The target is a nucleotidyltransferase domain-containing protein from Actinomycetota.

Target sequence: MAPLTQLVLMSFGPPLVIAEEFEEIKGLEGLFIFGSWAARQSGQSGPSPRDIDVLVVGVVDRDTAYDAAIQSERRLGREVNVTIRTSQQWTNANDAFSMQVKESPQLKLL

Starting nanobody: QVQLQESGGGLVQAGGSLRLSCAASGSSISNMLAGWYRQAPGKQREFVAISYGGQGVAAGSVKGRFTISRDNAKNTVYLQMNSLEPEDTAVYYCNVQNYLGEYWGQGTQVTVSA

Computed backbone of the complex, before any changes:
Amino acid sequence: MAPLTQLVLMSFGPPLVIAEEFEEIKGLEGLFIFGSWAARQSGQSGPSPRDIDVLVVGVVDRDTAYDAAIQSERRLGREVNVTIRTSQQWTNANDAFSMQVKESPQLKLL
Amino acid sequence: QVQLQESGGGLVQAGGSLRLSCAASGSSISNMLAGWYRQAPGKQREFVAISYGGQGVAAGSVKGRFTISRDNAKNTVYLQMNSLEPEDTAVYYCNVQNYLGEYWGQGTQVTVSA
Repeated sequence: MAPLTQLVLMSFGPPLVIAEEFEEIKGLEGLFIFGSWAARQSGQSGPSPRDIDVLVVGVVDRDTAYDAAIQSERRLGREVNVTIRTSQQWTNANDAFSMQVKESPQLKLL
Repeated sequence: QVQLQESGGGLVQAGGSLRLSCAASGSSISNMLAGWYRQAPGKQREFVAISYGGQGVAAGSVKGRFTISRDNAKNTVYLQMNSLEPEDTAVYYCNVQNYLGEYWGQGTQVTVSA
């Protein structure tokens, strides 16, 4: 890997921007990057993702979470899609979405 | 495979400082997200700070007092803790992860006396 590419990977990437915008949200119990972005970063082949999927776990105000996504989009130049689950939904993996994400590449931010 | 060893914990008076270290072995952590978490008795583990590349984010409750840093040449993550308060008493855990996996240290106790 070329030195310039390494510097880009080490600089202001999505993980820190998203963590900064979401970390003070009340009721937040978990924050994850998942989906095609996480899959590409883990080395799985596929189309270049246009957006970044973020999972918010907790009992949070939806408008506050969407506002954090909008601020993240402005800083990253990429769409940020938010999915919200309670801790019970996420821990128990009692829907197809939660099951699929738990078995897929992901990054836990908070 | 990465193994993490925390050090630097102990007993300190309120207002004091400590520096926690997390030495990684097995593989380089330079391309991984590194973090510190803590767990006080009877509470759930909570986020303290994370670092990726040369940047970091700290929890609001410790912002301005705690700073995460890392030295990739030594494969080590640090947490500088200043202006310590009794409510900072907890076991502090080091974590590193990438999109494929996550590794935790065993924890180091920090006790802040009044």

Every effect described here rests on a computed assessment of a predicted interface, so neither structures nor outcomes are measured.

## Asparagine at 57

What does V57→N do in the binder's CDR2? The mutant ranks lower than the starting design, which remains the reference. Valine rests against the target's E20, whereas the asparagine mutant cannot be placed reliably. A small polar amide may be a poorer packing partner here.

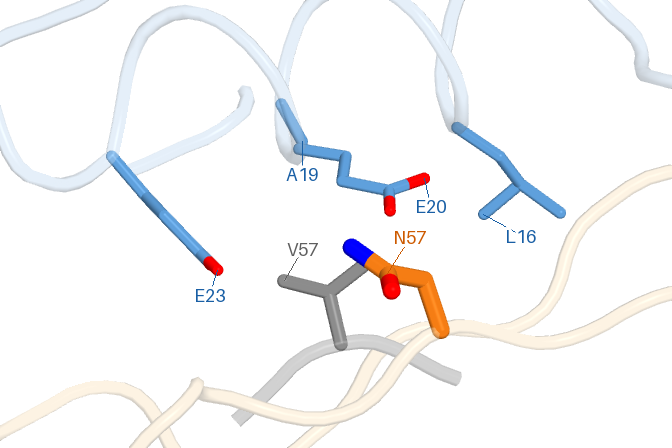
V57→N near target L16, A19, E20 and E23, with the old side chain gray, the new one orange and target residues blue. Throughout, dashed lines are the polar contacts of just the one model drawn; the discussion ignores those that don't recur across predictions.

## Polar swaps in CDR1 and CDR3

How does N31→D in CDR1 fare alongside Q97→E, N98→D and L100→N in CDR3? Together they rank lower, and the binding pose is uncertain. In the reference, binder Q97 touches target L107 and K108 and hydrogen-bonds to the K108 backbone, while binder L100 meets target S42. Disturbing either could matter, but no single swap can be blamed.

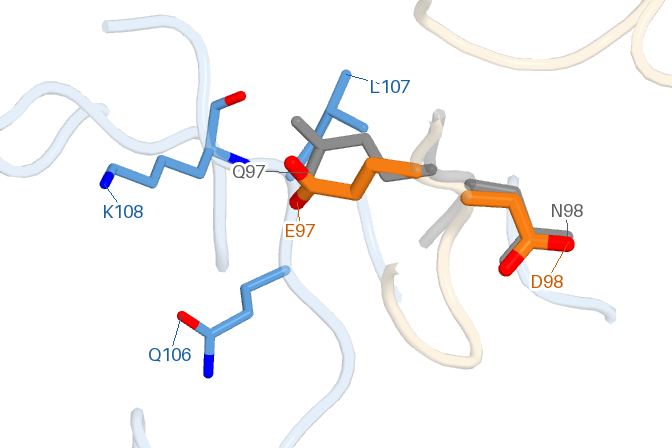
Q97→E and N98→D laid onto the reference pose, beside target Q106, L107 and K108.

## Histidine at 57

What about V57→H in CDR2? This mutant ranks far higher and becomes the reference. Histidine keeps the contact with target E20 and also reaches A19, while the binder's framework F47 gains target E23. Its flat, polar ring plausibly covers more of this helix than valine does and suits the acidic surroundings.

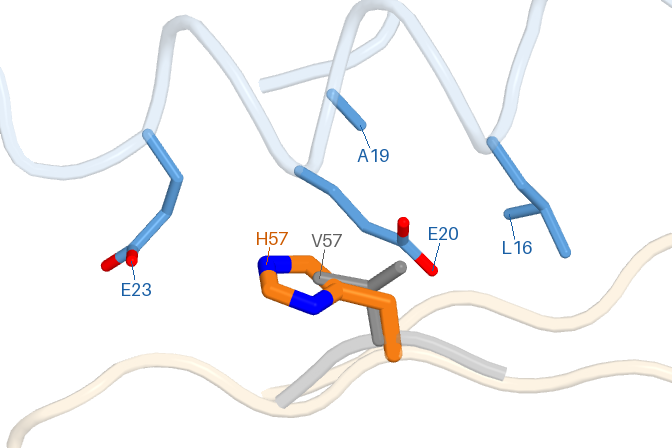
V57→H beside target L16, A19, E20 and E23.

## Positions 52, 57, 59 and 99

What follows from Y52→F, H57→N and A59→R in CDR2, with Y99→I in CDR3? The combination ranks far lower, with no dependable pose. It replaces the newly gained histidine, alters the ring lying on target P15 and L16, and removes a tyrosine that touches both the helix around target A38 and the loop around Q106. Asparagine at 57 has already fared poorly alone, so it probably contributes.

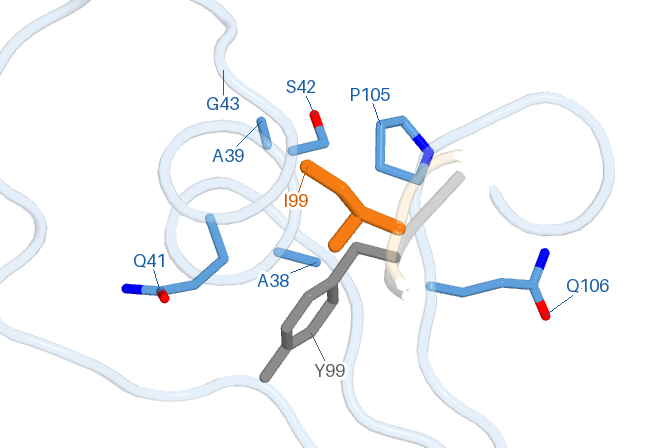
Y99→I overlaid on the reference pose, with target residues including A38, Q41, S42 and Q106.

## Tryptophan for Q97

How does the binder respond to Q97→W in CDR3? It ranks far lower. Glutamine lies along target L107 and K108 and hydrogen-bonds to the latter's backbone; with tryptophan, the prediction finds no convincing arrangement. A rigid, bulky ring may be unable to make that bond without crowding the loop.

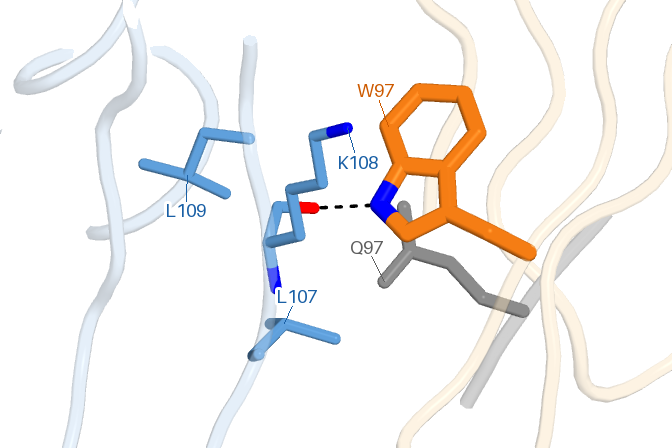
Q97→W next to target L107, K108 and L109.

## Proline at 53

What happens with G53→P in CDR2? The mutant ranks far lower, and its placement is unresolved. Binder G53 has no lasting contact with the target, so lost contacts do not explain this. Proline restricts the backbone and might distort the loop that presents the binder's Y52 and Q55.

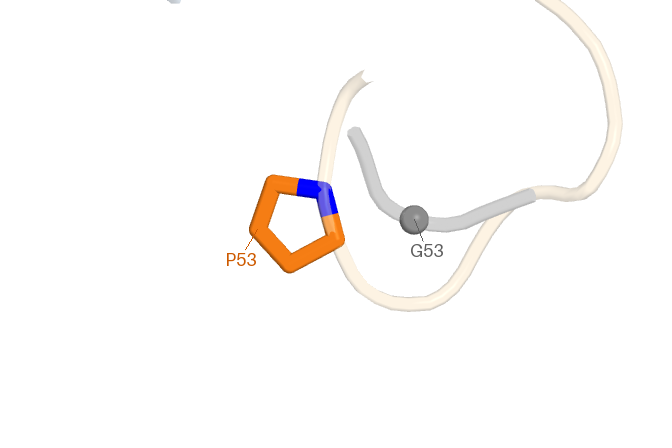
G53→P laid onto the reference pose, with no target residue near enough to draw.

## Positions 33, 53, 56 and 99

Where do L33→F in CDR1, G53→F and G56→N in CDR2, and Y99→Q in CDR3 leave the design? It ranks far lower and lacks a trustworthy pose. In the reference, binder L33 touches target L107, the two glycines make little or no contact, and Y99 packs broadly. Altered packing at 33 or 99 is one possible cause, but the swaps cannot be separated.

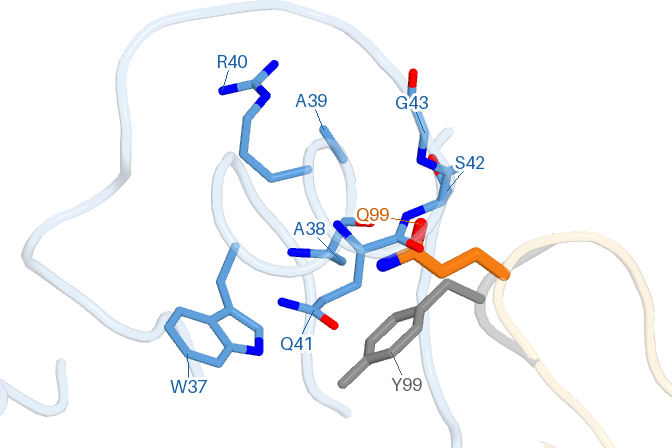
Y99→Q superposed on the reference pose, alongside target W37 through G43.

## Positions 31, 53, 56 and 98

What comes of N31→D in CDR1, G53→F and G56→S in CDR2, and N98→D in CDR3? The mutant ranks higher, and all four swaps pass into the reference. Binder F53 now lies against target F12, an aromatic pairing that glycine cannot offer. Binder Y52 also gains F12, Q55 hydrogen-bonds to the F12 backbone, and framework Y37 reaches target L110.

The other swaps change little: binder D31 has no stable contact, S56 still grazes target L16 and E20, and D98 still skims target Q106 and L107. The contacts make F53 a plausible contributor, though no mutant isolates it.

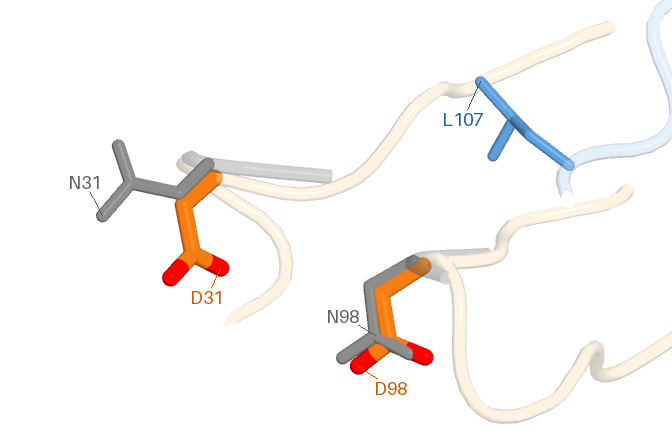
N98→D and N31→D, shown with target L107.

## Lysine at 57

What is the effect of H57→K in CDR2? Lysine ranks far lower than histidine. It keeps the contacts with target A19 and E20 and even adds a salt bridge to E23, so the contacts do not account for the drop. Perhaps a compact ring fits better than a flexible chain, and an opposite charge alone cannot make up the difference.

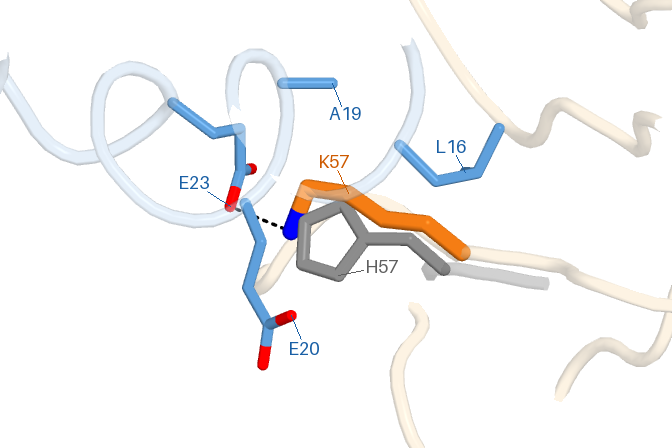
H57→K facing target L16, A19, E20 and E23.

## Glutamate at 55

How does Q55→E in CDR2 compare with the reference? It ranks lower. Glutamate still touches target L16, but the hydrogen bond to the target's F12 backbone disappears, as does the contact between binder Y37 and target L110. Glutamine's amide can donate a hydrogen bond to a backbone carbonyl and a carboxylate cannot, which is a likely reason.

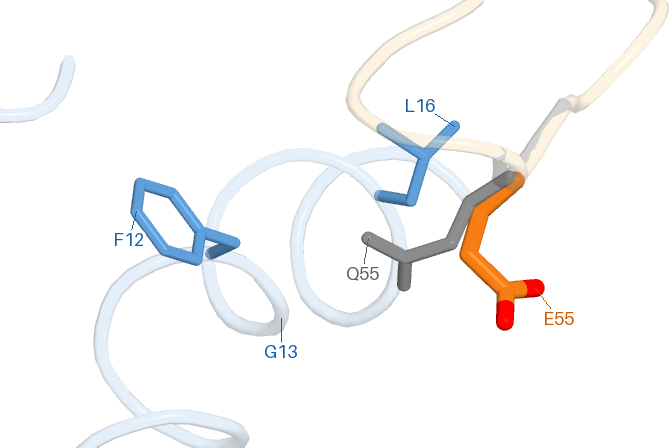
Q55→E beside target F12, G13 and L16.

## Arginine at 97

What does Q97→R bring to CDR3? The mutant ranks higher and takes over as the reference. Arginine gives up glutamine's packing against target L107, stays against K108, and hydrogen-bonds to the backbones of both K108 and L109. Its long reach and multiple donors seem suited to this loop, despite the nearby lysine. Elsewhere, binder H57 loses target A19 but hydrogen-bonds to E23, and binder L100 gains target P105.

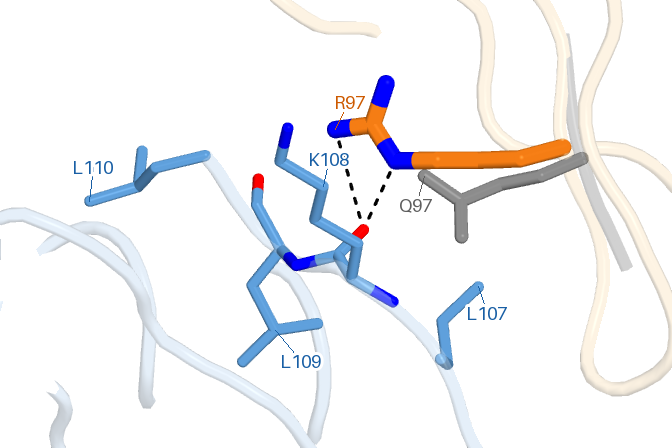
Q97→R along target L107, K108, L109 and L110.

## Tryptophan at 99

How does Y99→W fare in CDR3? Tryptophan ranks lower. Tyrosine contacts target I33, W37, A38, Q41, S42, Q106 and L107, and its backbone hydrogen-bonds to that of Q106. Tryptophan loses I33, W37 and that bond, while binder L100 comes away from target S42 and P105. The larger ring may fit poorly and displace its neighbor.

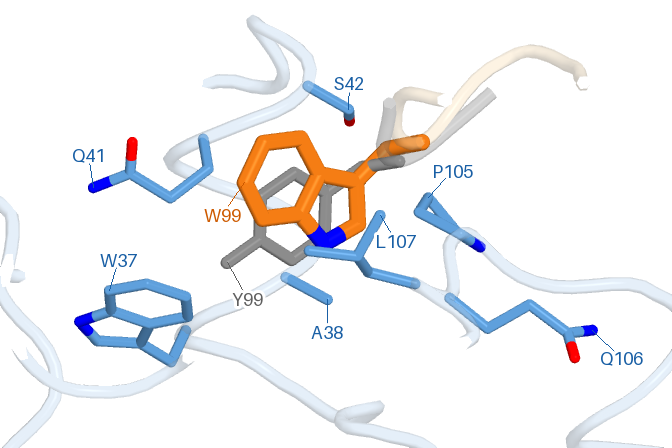
Y99→W among target W37, A38, Q41, S42 and P105 through L107.

## Tryptophan for R97

And R97→W in CDR3? The result ranks far lower, with no reliable pose to inspect. The swap removes the arginine that bonds to the backbones of target K108 and L109. Tryptophan fares badly in place of either glutamine or arginine, suggesting that this site prefers a slender, flexible hydrogen-bond donor.

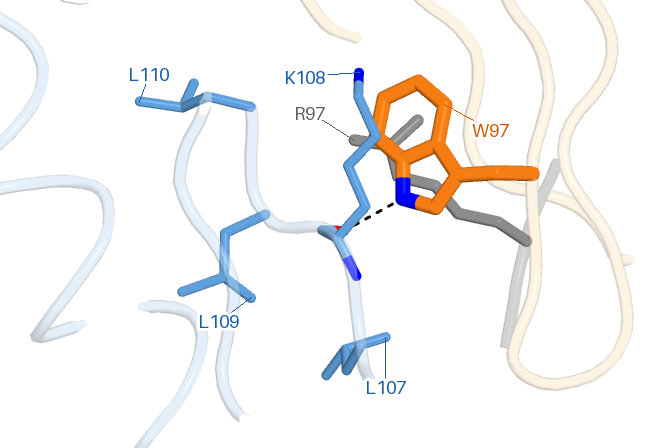
R97→W beside target L107 through L110.

## Positions 59, 97, 99 and 100

What if A59→G in CDR2 joins R97→F, Y99→W and L100→R in CDR3? This set ranks far lower, and where it sits is unclear. Binder A59 only brushes target E23, but the other swaps all affect contacts with the target's P105 to L109 loop. Phenylalanine cannot make arginine's side-chain hydrogen bonds, and Y99→W already ranks lower alone, so both may contribute.

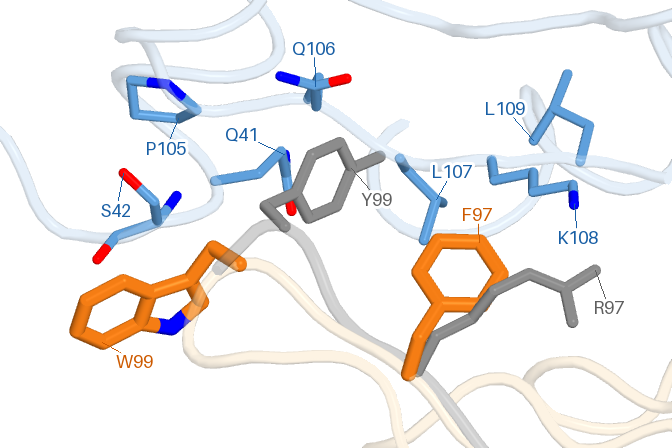
Y99→W and R97→F laid onto the reference pose, near target Q41, S42 and P105 through L109.

## Positions 50, 52, 53 and 99

How do I50→V, Y52→M and F53→L in CDR2 work with Y99→F in CDR3? They rank far lower, leaving the pose in doubt. In the reference, these CDR2 residues together cover target F12, P15 and L16. Their replacements are still hydrophobic, so size and ring shape may matter, although the missing hydroxyl at binder position 99 could also play a part.

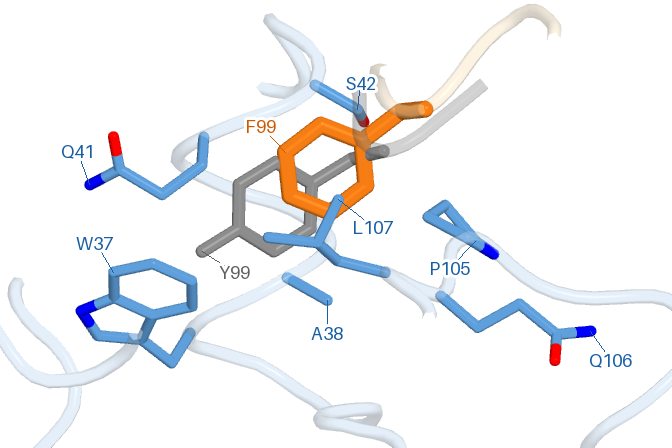
Y99→F with target W37, A38, Q41, S42 and P105 through L107.

## Valine at 99

What does Y99→V do in CDR3? It ranks about level with the reference, which keeps tyrosine. Valine holds target A38, Q41, S42, Q106 and L107 but loses I33, W37 and the backbone bond to Q106; binder L100 also loses target P105. Tryptophan shares these losses, so its lower rank more likely reflects bulk or the additional separation of binder L100 from target S42.

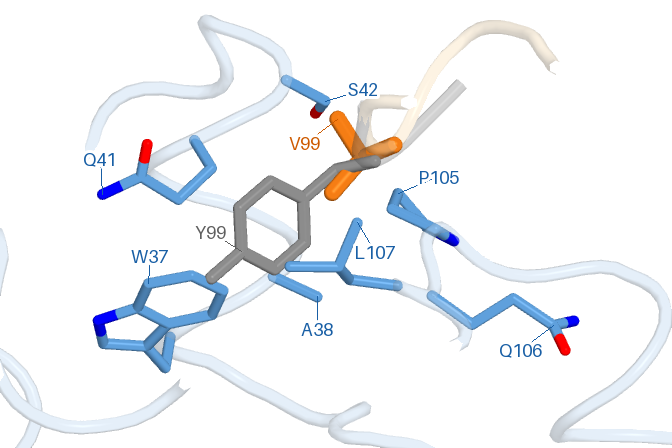
Y99→V amid target W37, A38, Q41, S42 and P105 through L107.

## Aspartate at 102

Where does E102→D in CDR3 land? It ranks about the same and is not carried forward. Glutamate only grazes target K108, and the shorter aspartate makes no persistent contact. This peripheral pairing apparently contributes little.

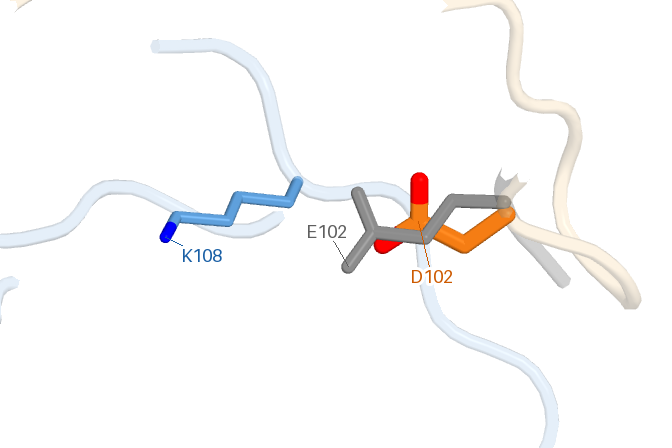
E102→D near target K108.

## Glutamate at 52

What results from Y52→E in CDR2? The mutant ranks far lower and cannot be positioned with confidence. Tyrosine spans target F12, P15 and L16. Glutamate would replace its broad ring with a charge against a nonpolar patch, probably a costly exchange.

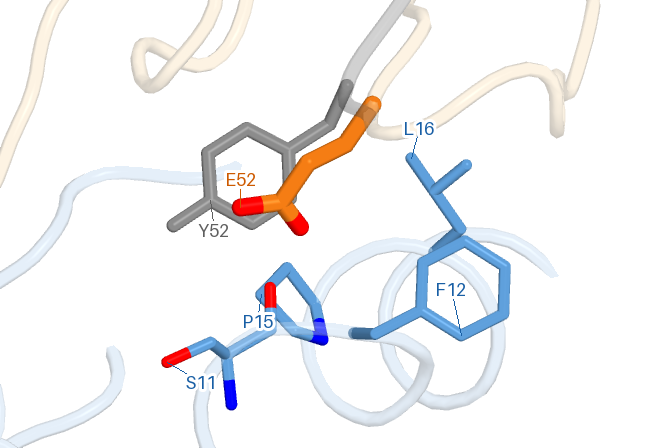
Y52→E beside target S11, F12, P15 and L16.

## The overall best design

Which design ranks highest? It carries N31→D, G53→F, G56→S, V57→H, Q97→R and N98→D. It ranks far higher than the start, and its interface is predicted with confidence.

Final nanobody: QVQLQESGGGLVQAGGSLRLSCAASGSSISDMLAGWYRQAPGKQREFVAISYFGQSHAAGSVKGRFTISRDNAKNTVYLQMNSLEPEDTAVYYCNVRDYLGEYWGQGTQVTVSA

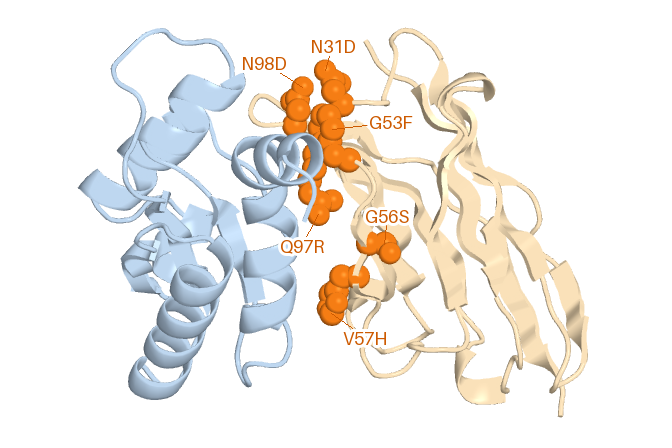
The whole final complex, with the target pale blue, the binder pale orange and side chains that differ from the start as orange spheres.

## What the target wants

What do the predictions favor? Over the target's F12, P15 and L16, they favor a hydrophobic, aromatic CDR2 surface built from I50, Y52 and F53, although only Y52 is tested by replacing it alone. Beside it, binder Q55 supplies an amide for the target's F12 backbone. Histidine is the best residue tried at binder position 57, facing target E20 and E23.

In CDR3, they favor a long hydrogen-bond donor at 97, preferably arginine, for the backbone of target K108 and L109. Binder position 99 accepts tyrosine or valine between the target's A38 to S42 helix segment and its Q106 loop, with binder L100 resting on target S42. Binder L33 on target L107, and framework Y37 and F47 on target L110, complete the modelled interface.

The predictions disfavor glutamate at binder positions 52 and 55, proline at 53, asparagine or lysine at 57, and tryptophan at 97 or 99. Matching shape and bonding to the target's backbone appear to count for more than added bulk or a new salt bridge.